Antibody Fv design against dynein light chain from Blastocystis

Target sequence: MTETLQNEVLELAKTAMSLYSVEKDIAKHIKCQLDSLKGGVWHVVVGKEFGSYITHDRNCFIHFSIGDYSFLVFRIG

Starting Fv: VH: QVKLQQSGAEFVKAGASVKLSCKTSGYNLNSEFIHWVKQSPGQGLEWIGEIFPGLDFTNYNQKFKGKATLTVDKSSSTAYMHLNSLTSEDSAVYYCTSDGGFIWSWGQGTTVTVSS VL: DIELTQSPLSLPVSLGDQASISCTSSQSLLSLSGLNLLHWYLQKPGQSPKLLIYTASKRASGVPDRFSGSGSGTDFTLKISRVEAADLGIYFCSQSLNFQTTFGGGTKLEIK

Backbone model:
């Protein structure tokens, strides 16, 4: 993931956490913004602990935690 | 309960270097941004930079590139800031902060006094 | 660099007065999510800064409701409805847009 895209994803995550308290709503906000601003079909998982096994487009994947939440953000298509 | 404990006051000569420490507790270091802030005599605040250990990323205020270097020792949960080539203009209180959202928690500050 | 200008630099008040502090940004602080990334801090004498308001209008935990933040884009205001002795100190605005934090010059709230 490019540094610019990474920073945008991180800011979307921080702002979504400020707007919403339910993990699904946090994930929806990030996904909808990325779909609109960056194109493609983005997928977002937000939770505290989870396993994942996914396929994604090259350089369109990031996994990180901020505060109490973990984020999985990736694009397919 | 995030807690940041900073190292003690530093009295150093111009031209020397100093390494300030910030021991963190009460949270996962990989889920927090650690910022460093300079407070000059007479109250001005300047952001020096940040480190996000969870993605191995650092980001500096352009003014402090070449002056400050930010690192983290994850095993001791300690963040460090190295300041080189000190001048009297570097005499200030330096804060570390943690940021797990937009809610910053501040250390107590470390006073650096640079003598000519 | 996004510059923040605070007004006034010094604000003398009597206890129980209303107080209003302005912060003006050289650029819009509106994020991609539609939040304004403008924050307010209070630094009491001998203490580190303490967060009061984040994202323009949201109070930090434990902050009394006599503190309120408002504004959008480039113009922001912090209001204190009834000043108490514990409110005296220096108020800073800060912005965090695009991971490049800057601070305002500060406003000293002091007794007349």
């Amino acid at each position: 993931m490019t540094e610019t895209l990474q920073n945008e994803v991180l800011e979307l995550a921080k702002t979504a956490m400020s707007l919403y308290s339910v993990e699904k709503d946090i994930a929806k906000h990030i996904k909808c913004q990325l779909d609109s601003l960056k194109g493609g079909v983005w997928h977002v998982v937000v939770g505290k602990e989870f396993g994942s096994y996914i396929t994604h487009d090259r350089n369109c994947f990031i996994h990180f935690s901020i505060g109490d939440y973990s984020f999985l953000v990736f694009r397919i298509g | 309960q995030v807690k940041l404990q900073q190292s003690g006051a530093e009295f150093v000569k111009a031209g020397a270097s100093v390494k300030l420490s910030c021991k963190t507790s009460g949270y996962n270091l990989n889920s927090e941004f650690i910022h460093w802030v300079k407070q000059s005599p007479g109250q001005g605040l300047e952001w020096i930079g940040e480190i996000f250990p969870g993605l191995d990323f650092t980001n500096y205020n352009q003014k402090f590139k070449g002056k400050a270097t930010l690192t983290v020792d994850k095993s001791s949960s300690t963040a460090y800031m190295h300041l080189n080539s000190l001048t009297s203009e570097d005499s200030a209180v330096y804060y570390c902060t943690s940021d797990g959202g937009f809610i910053w928690s501040w250390g107590q500050g470390t006073t650096v006094t640079v003598s000519s | 660099d996004i510059e923040l200008t605070q007004s006034p630099l010094s604000l003398p008040v009597s206890l129980g007065d209303q107080a209003s502090i302005s912060c003006t940004s050289s650029q819009s602080l509106l994020s991609l999510s539609g939040l304004n990334l403008l924050h307010w801090y209070l630094q009491k004498p001998g203490q580190s800064p303490k967060l009061l308001i984040y994202t323009a209008s949201k109070r930090a935990s434990g902050v009394p409701d006599r503190f309120s933040g408002s504004g959008s884009g480039t113009d922001f205001t912090l209001k204190i409805s009834r000043v108490e002795a514990a409110d005296l100190g220096i108020y800073f605005c800060s912005q965090s847009l695009n991971f490049q934090t800057t601070f305002g010059g500060g406003t000293k709230l002091e007794i007349k």

The site has a helical part and a strand part. The helical part runs from Q6 to L19 and also takes in H29, Q33 and L37. The strand part runs from I62 to I66 and leads into a loop at G67 and D68. Binder residues carry the prefix H: for the heavy chain or L: for the light chain, and residues without a prefix belong to the target. Numbering is sequential along each chain and follows no antibody scheme.

No experiments are involved, so every structure and binding effect here is a computational prediction. Each step mutates the best design so far, the incumbent, and is judged against it.

The first step is H:S31G in CDR-H1, and its predicted outcome for engagement of the target is a large loss. The serine lies against S65, I66 and G67, hydrogen bonding to the G67 backbone through both its main chain and its side chain. With glycine, the complex cannot be modelled reliably, so there are no new contacts to compare. Losing the hydroxyl and loosening the backbone plausibly undo an anchor at the end of the strand. The starting design remains the incumbent.

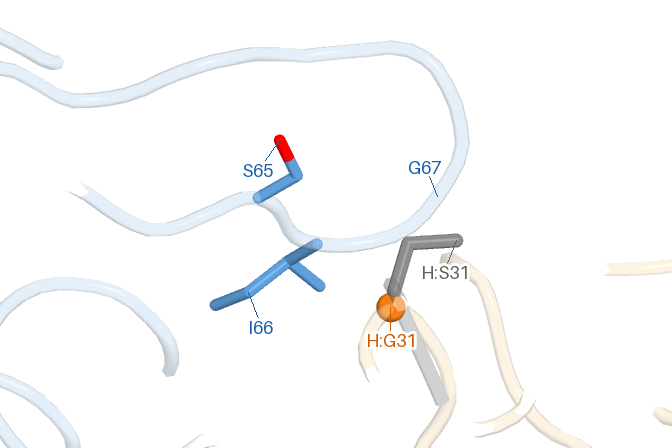
H:S31G beside S65, I66 and G67, with the old side chain in gray, the new one in orange and target residues in blue. Here and below, any dashes link polar atoms that lie close in one sampled model; some don't hold up in repeat predictions, and the text doesn't count them.

In the presence of L:L35V in CDR-L1, predicted binding appears enhanced. Valine touches T15 and L19, just as leucine does. Nearby, L:S33 gains contact with Q33 while giving up its packing against T15 and its hydrogen bond to H29. These contacts do not clearly explain the gain, though a shorter nonpolar side chain may let the loop settle more comfortably on the helix. The mutation is carried forward.

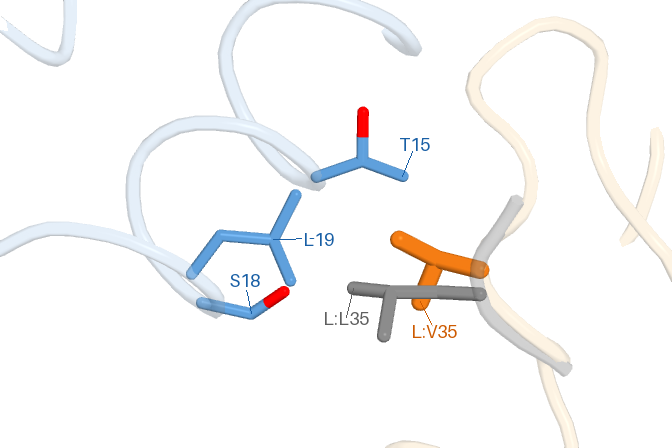
L:L35V with target residues T15, S18 and L19.

H:F33W in CDR-H1, applied to the new incumbent, yields a binder predicted to be about equivalent. Either ring rests against L10, K14 and I66, where the helix meets the strand. This largely nonpolar patch seems to accept the larger indole without rewarding it, and phenylalanine stays.

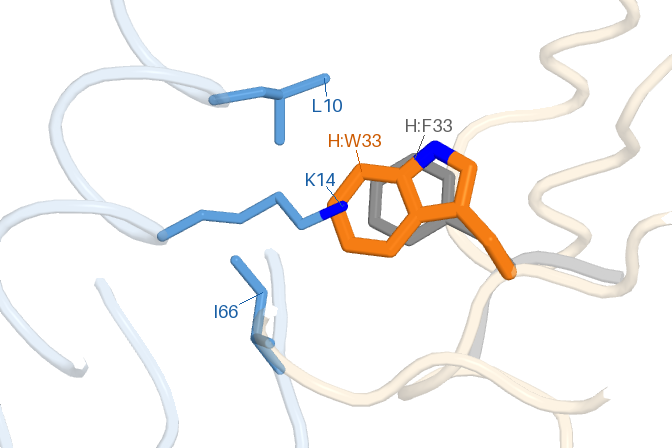
H:F33W with target residues L10, K14 and I66.

The computed outcome of L:L97D in CDR-L3 is a large loss. The leucine only grazes E11, and the aspartate makes no lasting contact with the target. The effects spread further: H:F102 leaves K14 and T15, and L:L32 leaves E8. A new salt bridge from H:E50 to K14 and new contacts from H:F52 to L10 and I66 do not compensate. The leucine may support the surrounding loops, or an added acid may be unwelcome near E11. The mutation is dropped.

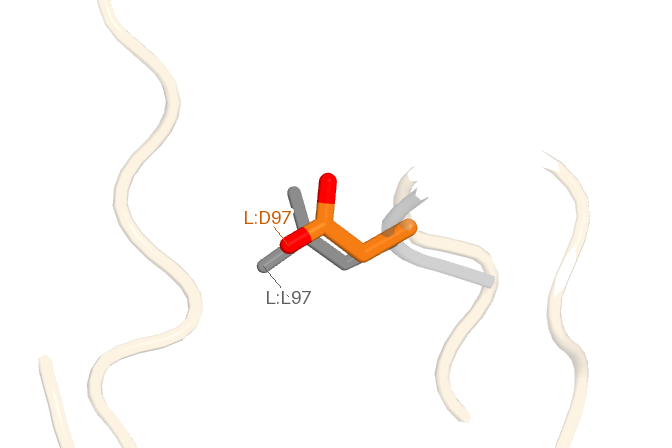
L:L97D, with the old binder laid onto the new pose and no target residue close enough to be drawn.

With H:F102L/L:V35F/L:T55F, spanning CDR-H3, CDR-L1 and CDR-L2, predicted binding appears greatly diminished. H:L102 touches S18 in place of K14 and T15, and L:F35 keeps L19 but loses T15. L:F55 covers T15, S18 and L19, where threonine merely brushes S18. Hydrogen bonds disappear from L:S33 to T15, from L:K58 to the S18 backbone, and from the L:N98 backbone to E11. The new rings may crowd the helix away from its polar partners, but no single mutation can be blamed. None is kept.

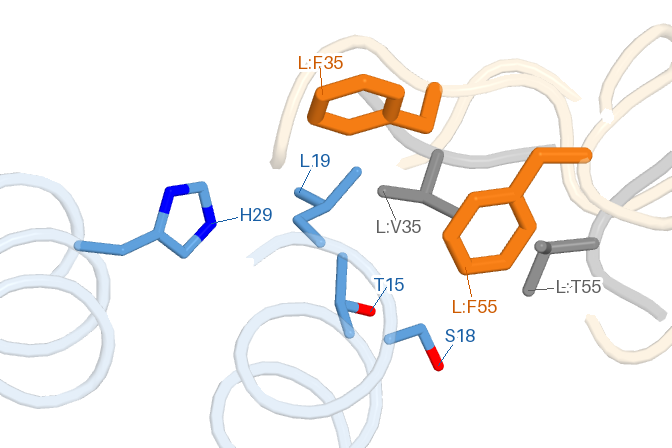
L:V35F and L:T55F with target residues T15, S18, L19 and H29.

H:D99E in CDR-H3 yields a binder predicted to be tighter. Aspartate and glutamate both form a salt bridge with K14, so the gain comes without a new partner. The extra methylene probably lets the carboxylate meet the lysine with better geometry or less strain. This design becomes the incumbent.

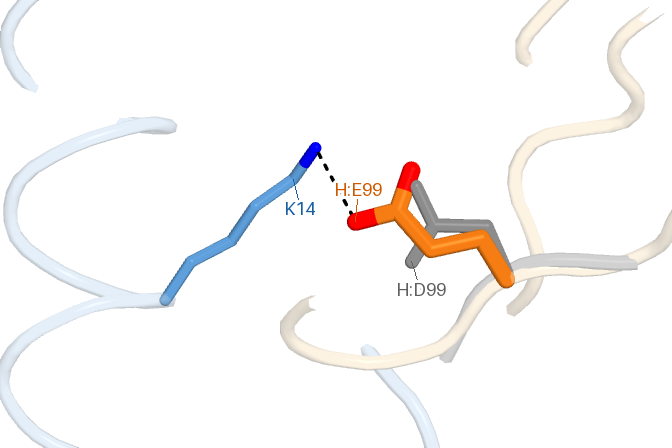
H:D99E with target residue K14.

The predicted outcome of H:E32Q/H:F102R/L:V35T is a large loss. Position H:32 in CDR-H1 stays at the fringe of G67. H:R102 abandons the phenylalanine's contacts with K14 and T15 and hydrogen bonds to the backbone of M17 and Y20, while L:T35 no longer holds T15 or L19. The pose shifts, bringing H:E50 to K14 and H:F52 to L10 and I66, but separating L:L32 from L37, L:S33 from T15 and L:L37 from E11. An arginine near K14 and a polar group near L19 are both plausible liabilities, although this step cannot separate them. The incumbent stands.

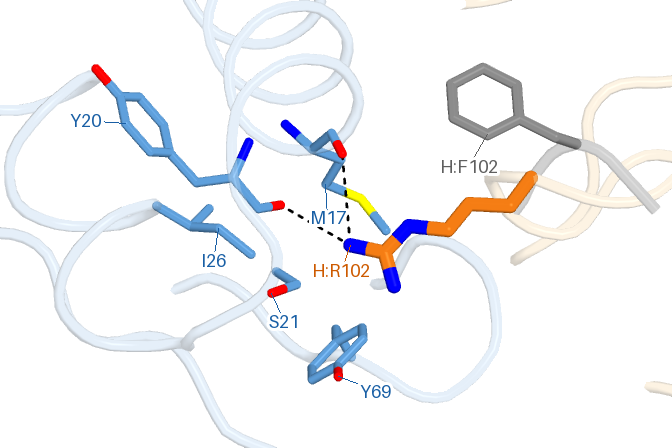
H:F102R with target residues M17, Y20, S21, I26 and Y69, the old binder laid onto the new pose.

In the presence of L:V35Y, modelled binding appears much diminished. Tyrosine still touches T15 and L19, but its neighbours rearrange. L:S33 gains packing against T15, and framework residue L:Y54 contacts S18 and hydrogen bonds to its backbone. Meanwhile L:K58 loses its bond to that backbone, L:N98 loses its bond to E11, and L:L32 leaves L37. Together with the results for leucine, valine and phenylalanine, this suggests that the position has little room for bulk. Valine stays.

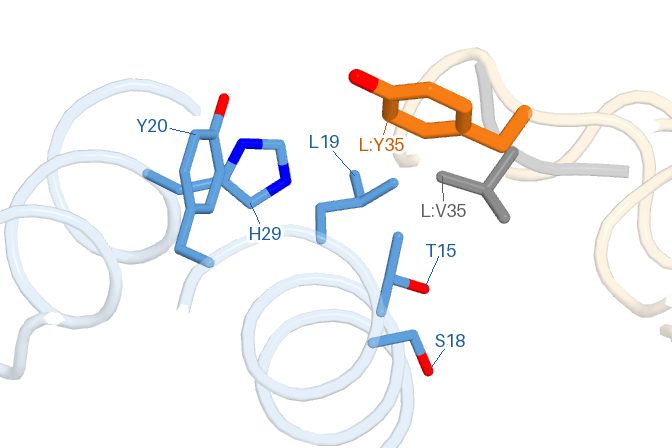
L:V35Y with target residues T15, S18, L19, Y20 and H29.

H:S31Y yields a binder predicted to be looser. Tyrosine preserves the main-chain hydrogen bond with G67 and contact with S65 and G67, but loses I66 and the side-chain bond to the G67 backbone. Since glycine also fares badly, the likely requirement is a small side chain with a hydroxyl close to the main chain. Serine is retained.

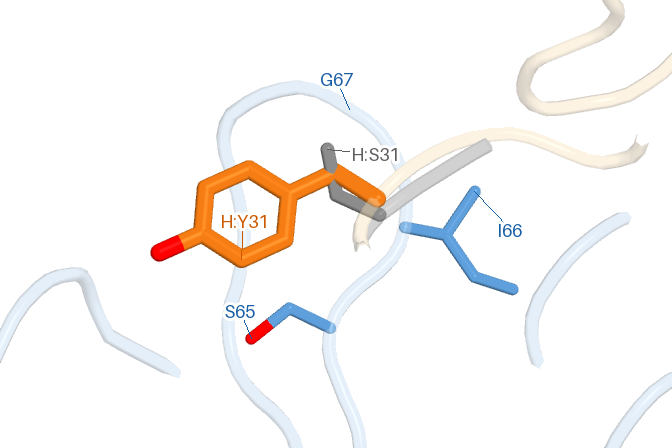
H:S31Y with target residues S65, I66 and G67.

The computed outcome of H:G100I/H:F102H/L:S31D, in CDR-H3 and CDR-L1, is an improvement. H:I100 rests against G67, whereas glycine only skims I66. H:H102 keeps a ring against K14 and T15 and adds hydrogen bonds to the side chain and backbone of T15. L:D31, replacing a serine that hardly reaches E11 or T15, hydrogen bonds to T15 and lies against E11 despite their like charges.

Elsewhere, H:Y27 gains G67 and D68, H:E99 adds packing against K14, and L:S33 loses its hydrogen bond to T15. Better polar pairing around T15 and fuller coverage of the G67 loop could each contribute, so the credit belongs to the set. All three mutations are carried forward.

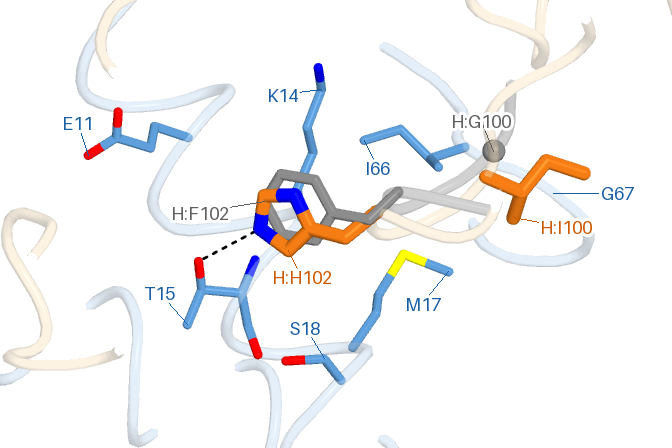
H:F102H and H:G100I with target residues E11, K14, T15, M17, S18, I66 and G67.

With H:L55P/H:G101D/L:F99G, predicted binding appears severely diminished. In the incumbent, H:L55 in CDR-H2 sits among Q6, L10, I62 and F64, and L:F99 in CDR-L3 covers N7, L10, E11 and K14. H:G101 in CDR-H3 lies just within reach of K14, S18 and I66. The mutant gives no trustworthy placement on the target. Cutting back two hydrophobic side chains while putting a charge into a possibly tight space could explain this, but the individual costs are unknown. The set is discarded.

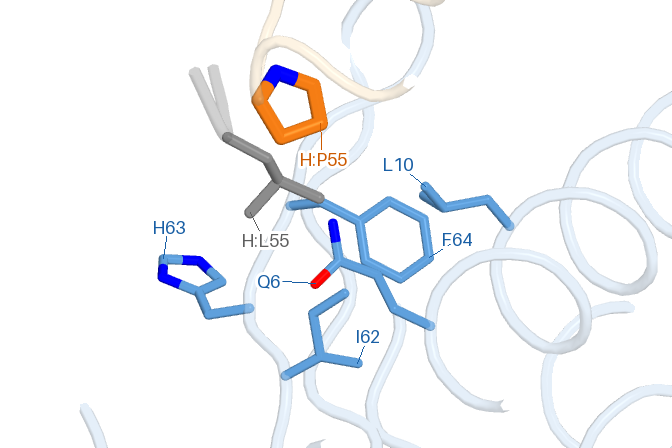
H:L55P with target residues Q6, L10, I62, H63 and F64.

L:F99L yields a binder predicted to match the incumbent. Leucine keeps N7 and L10 but falls short of E11 and K14, and the L:L32 backbone loses a hydrogen bond to E11. Nonpolar cover over N7 and L10 may therefore be the useful part of this contact. With no gain, phenylalanine stays.

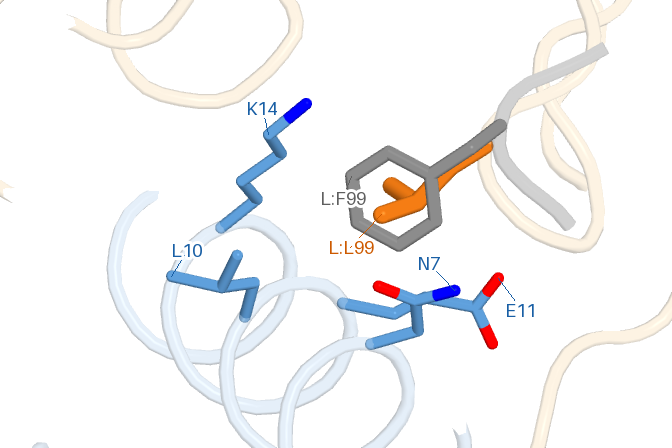
L:F99L with target residues N7, L10, E11 and K14.

The predicted outcome of L:K58S in CDR-L2 is essentially no change. Lysine hydrogen bonds to the S18 backbone, while serine has no persistent target contact. L:D31 packing and the L:L32 backbone bond at E11 also lapse. The lysine's bond probably contributes little, as is common at an interface edge where water can substitute. The mutation is not adopted.

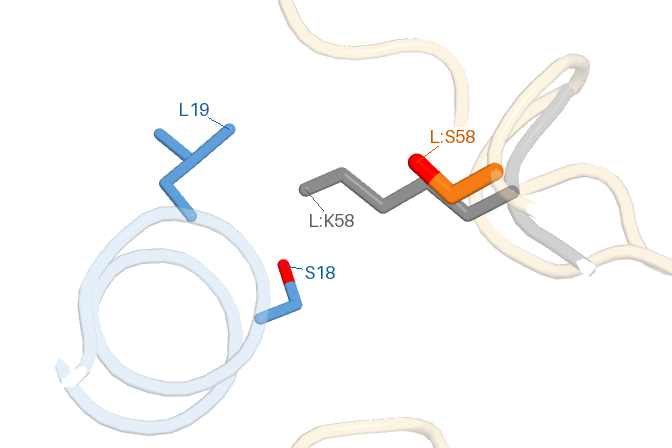
L:K58S with target residues S18 and L19.

In the presence of L:S33D in CDR-L1, computed binding appears diminished. Aspartate keeps the serine's hydrogen bond to H29 and adds packing against T15, H29 and Q33. However, H:H102 loses its bond to the T15 backbone, and E11 loses both L:D31 packing and the L:L32 backbone bond. Similar losses occur at E11 in the two preceding steps without a penalty, so they are unlikely to be the whole cause. Partly burying another acid near L:D31 may be the cost. Serine stays.

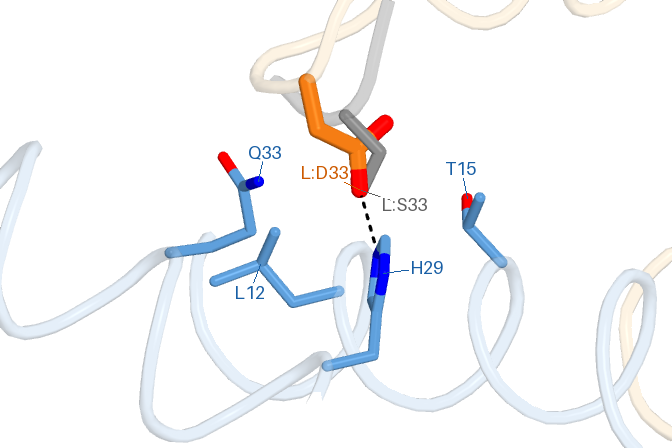
L:S33D with target residues L12, T15, H29 and Q33.

L:F99W yields a binder predicted to be on a par with the incumbent. Tryptophan covers N7, L10, E11 and K14, as phenylalanine does. L:L32 gains packing against E11 while L:L37 loses it, and H:H102 loses its bond to the T15 backbone. As with leucine, the position seems tolerant of size so long as the side chain is hydrophobic. The incumbent is unchanged.

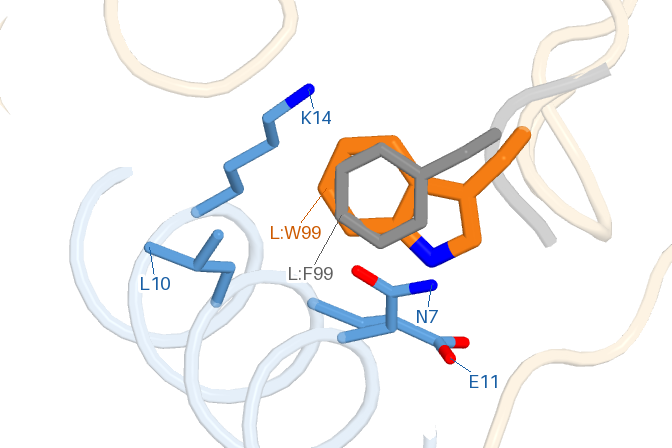
L:F99W with target residues N7, L10, E11 and K14.

The best design overall carries H:D99E/H:G100I/H:F102H/L:S31D/L:L35V. It is predicted to bind far better than the starting Fv, and its interface is modelled with confidence.

Final Fv: VH: QVKLQQSGAEFVKAGASVKLSCKTSGYNLNSEFIHWVKQSPGQGLEWIGEIFPGLDFTNYNQKFKGKATLTVDKSSSTAYMHLNSLTSEDSAVYYCTSEIGHIWSWGQGTTVTVSS VL: DIELTQSPLSLPVSLGDQASISCTSSQSLLDLSGVNLLHWYLQKPGQSPKLLIYTASKRASGVPDRFSGSGSGTDFTLKISRVEAADLGIYFCSQSLNFQTTFGGGTKLEIK

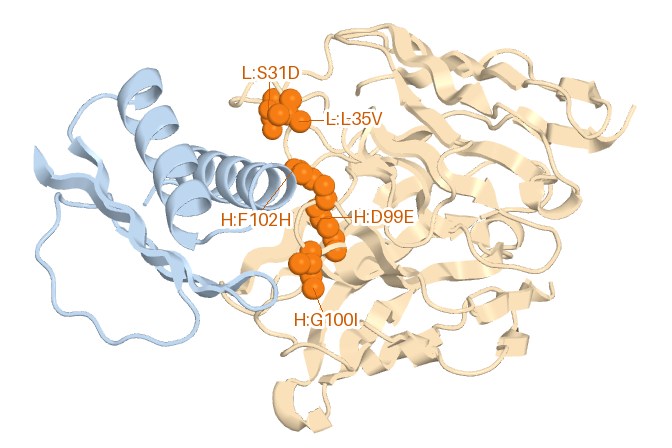
The whole final complex, with the target in pale blue, the binder in pale orange and side chains that differ from the start as orange spheres.

On this target, the predictions favor a binder that holds the helix around K14 and T15 while anchoring at G67. That means glutamate at H:99 to pair with K14, serine at H:31 to bond with the G67 backbone, and compact, nonpolar valine at L:35 against T15 and L19. Histidine at H:102 and aspartate at L:31, both bonding to T15, are favored as a set with isoleucine at H:100. The surface around L10 is best kept under hydrophobic side chains: an aromatic at H:33, leucine, phenylalanine or tryptophan at L:99, and probably leucine at H:55, which is never varied alone. The bond from L:K58 to S18 appears dispensable.

The predictions disfavor glycine or a bulky ring at H:31, aromatic bulk at L:35, and aspartate at L:33 or L:97. Leucine and arginine at H:102 are suspect too, though each appears only alongside other mutations. Added contact at one position is a poor guide here, so any new side chain is best judged by what also happens to its neighbours along the helix.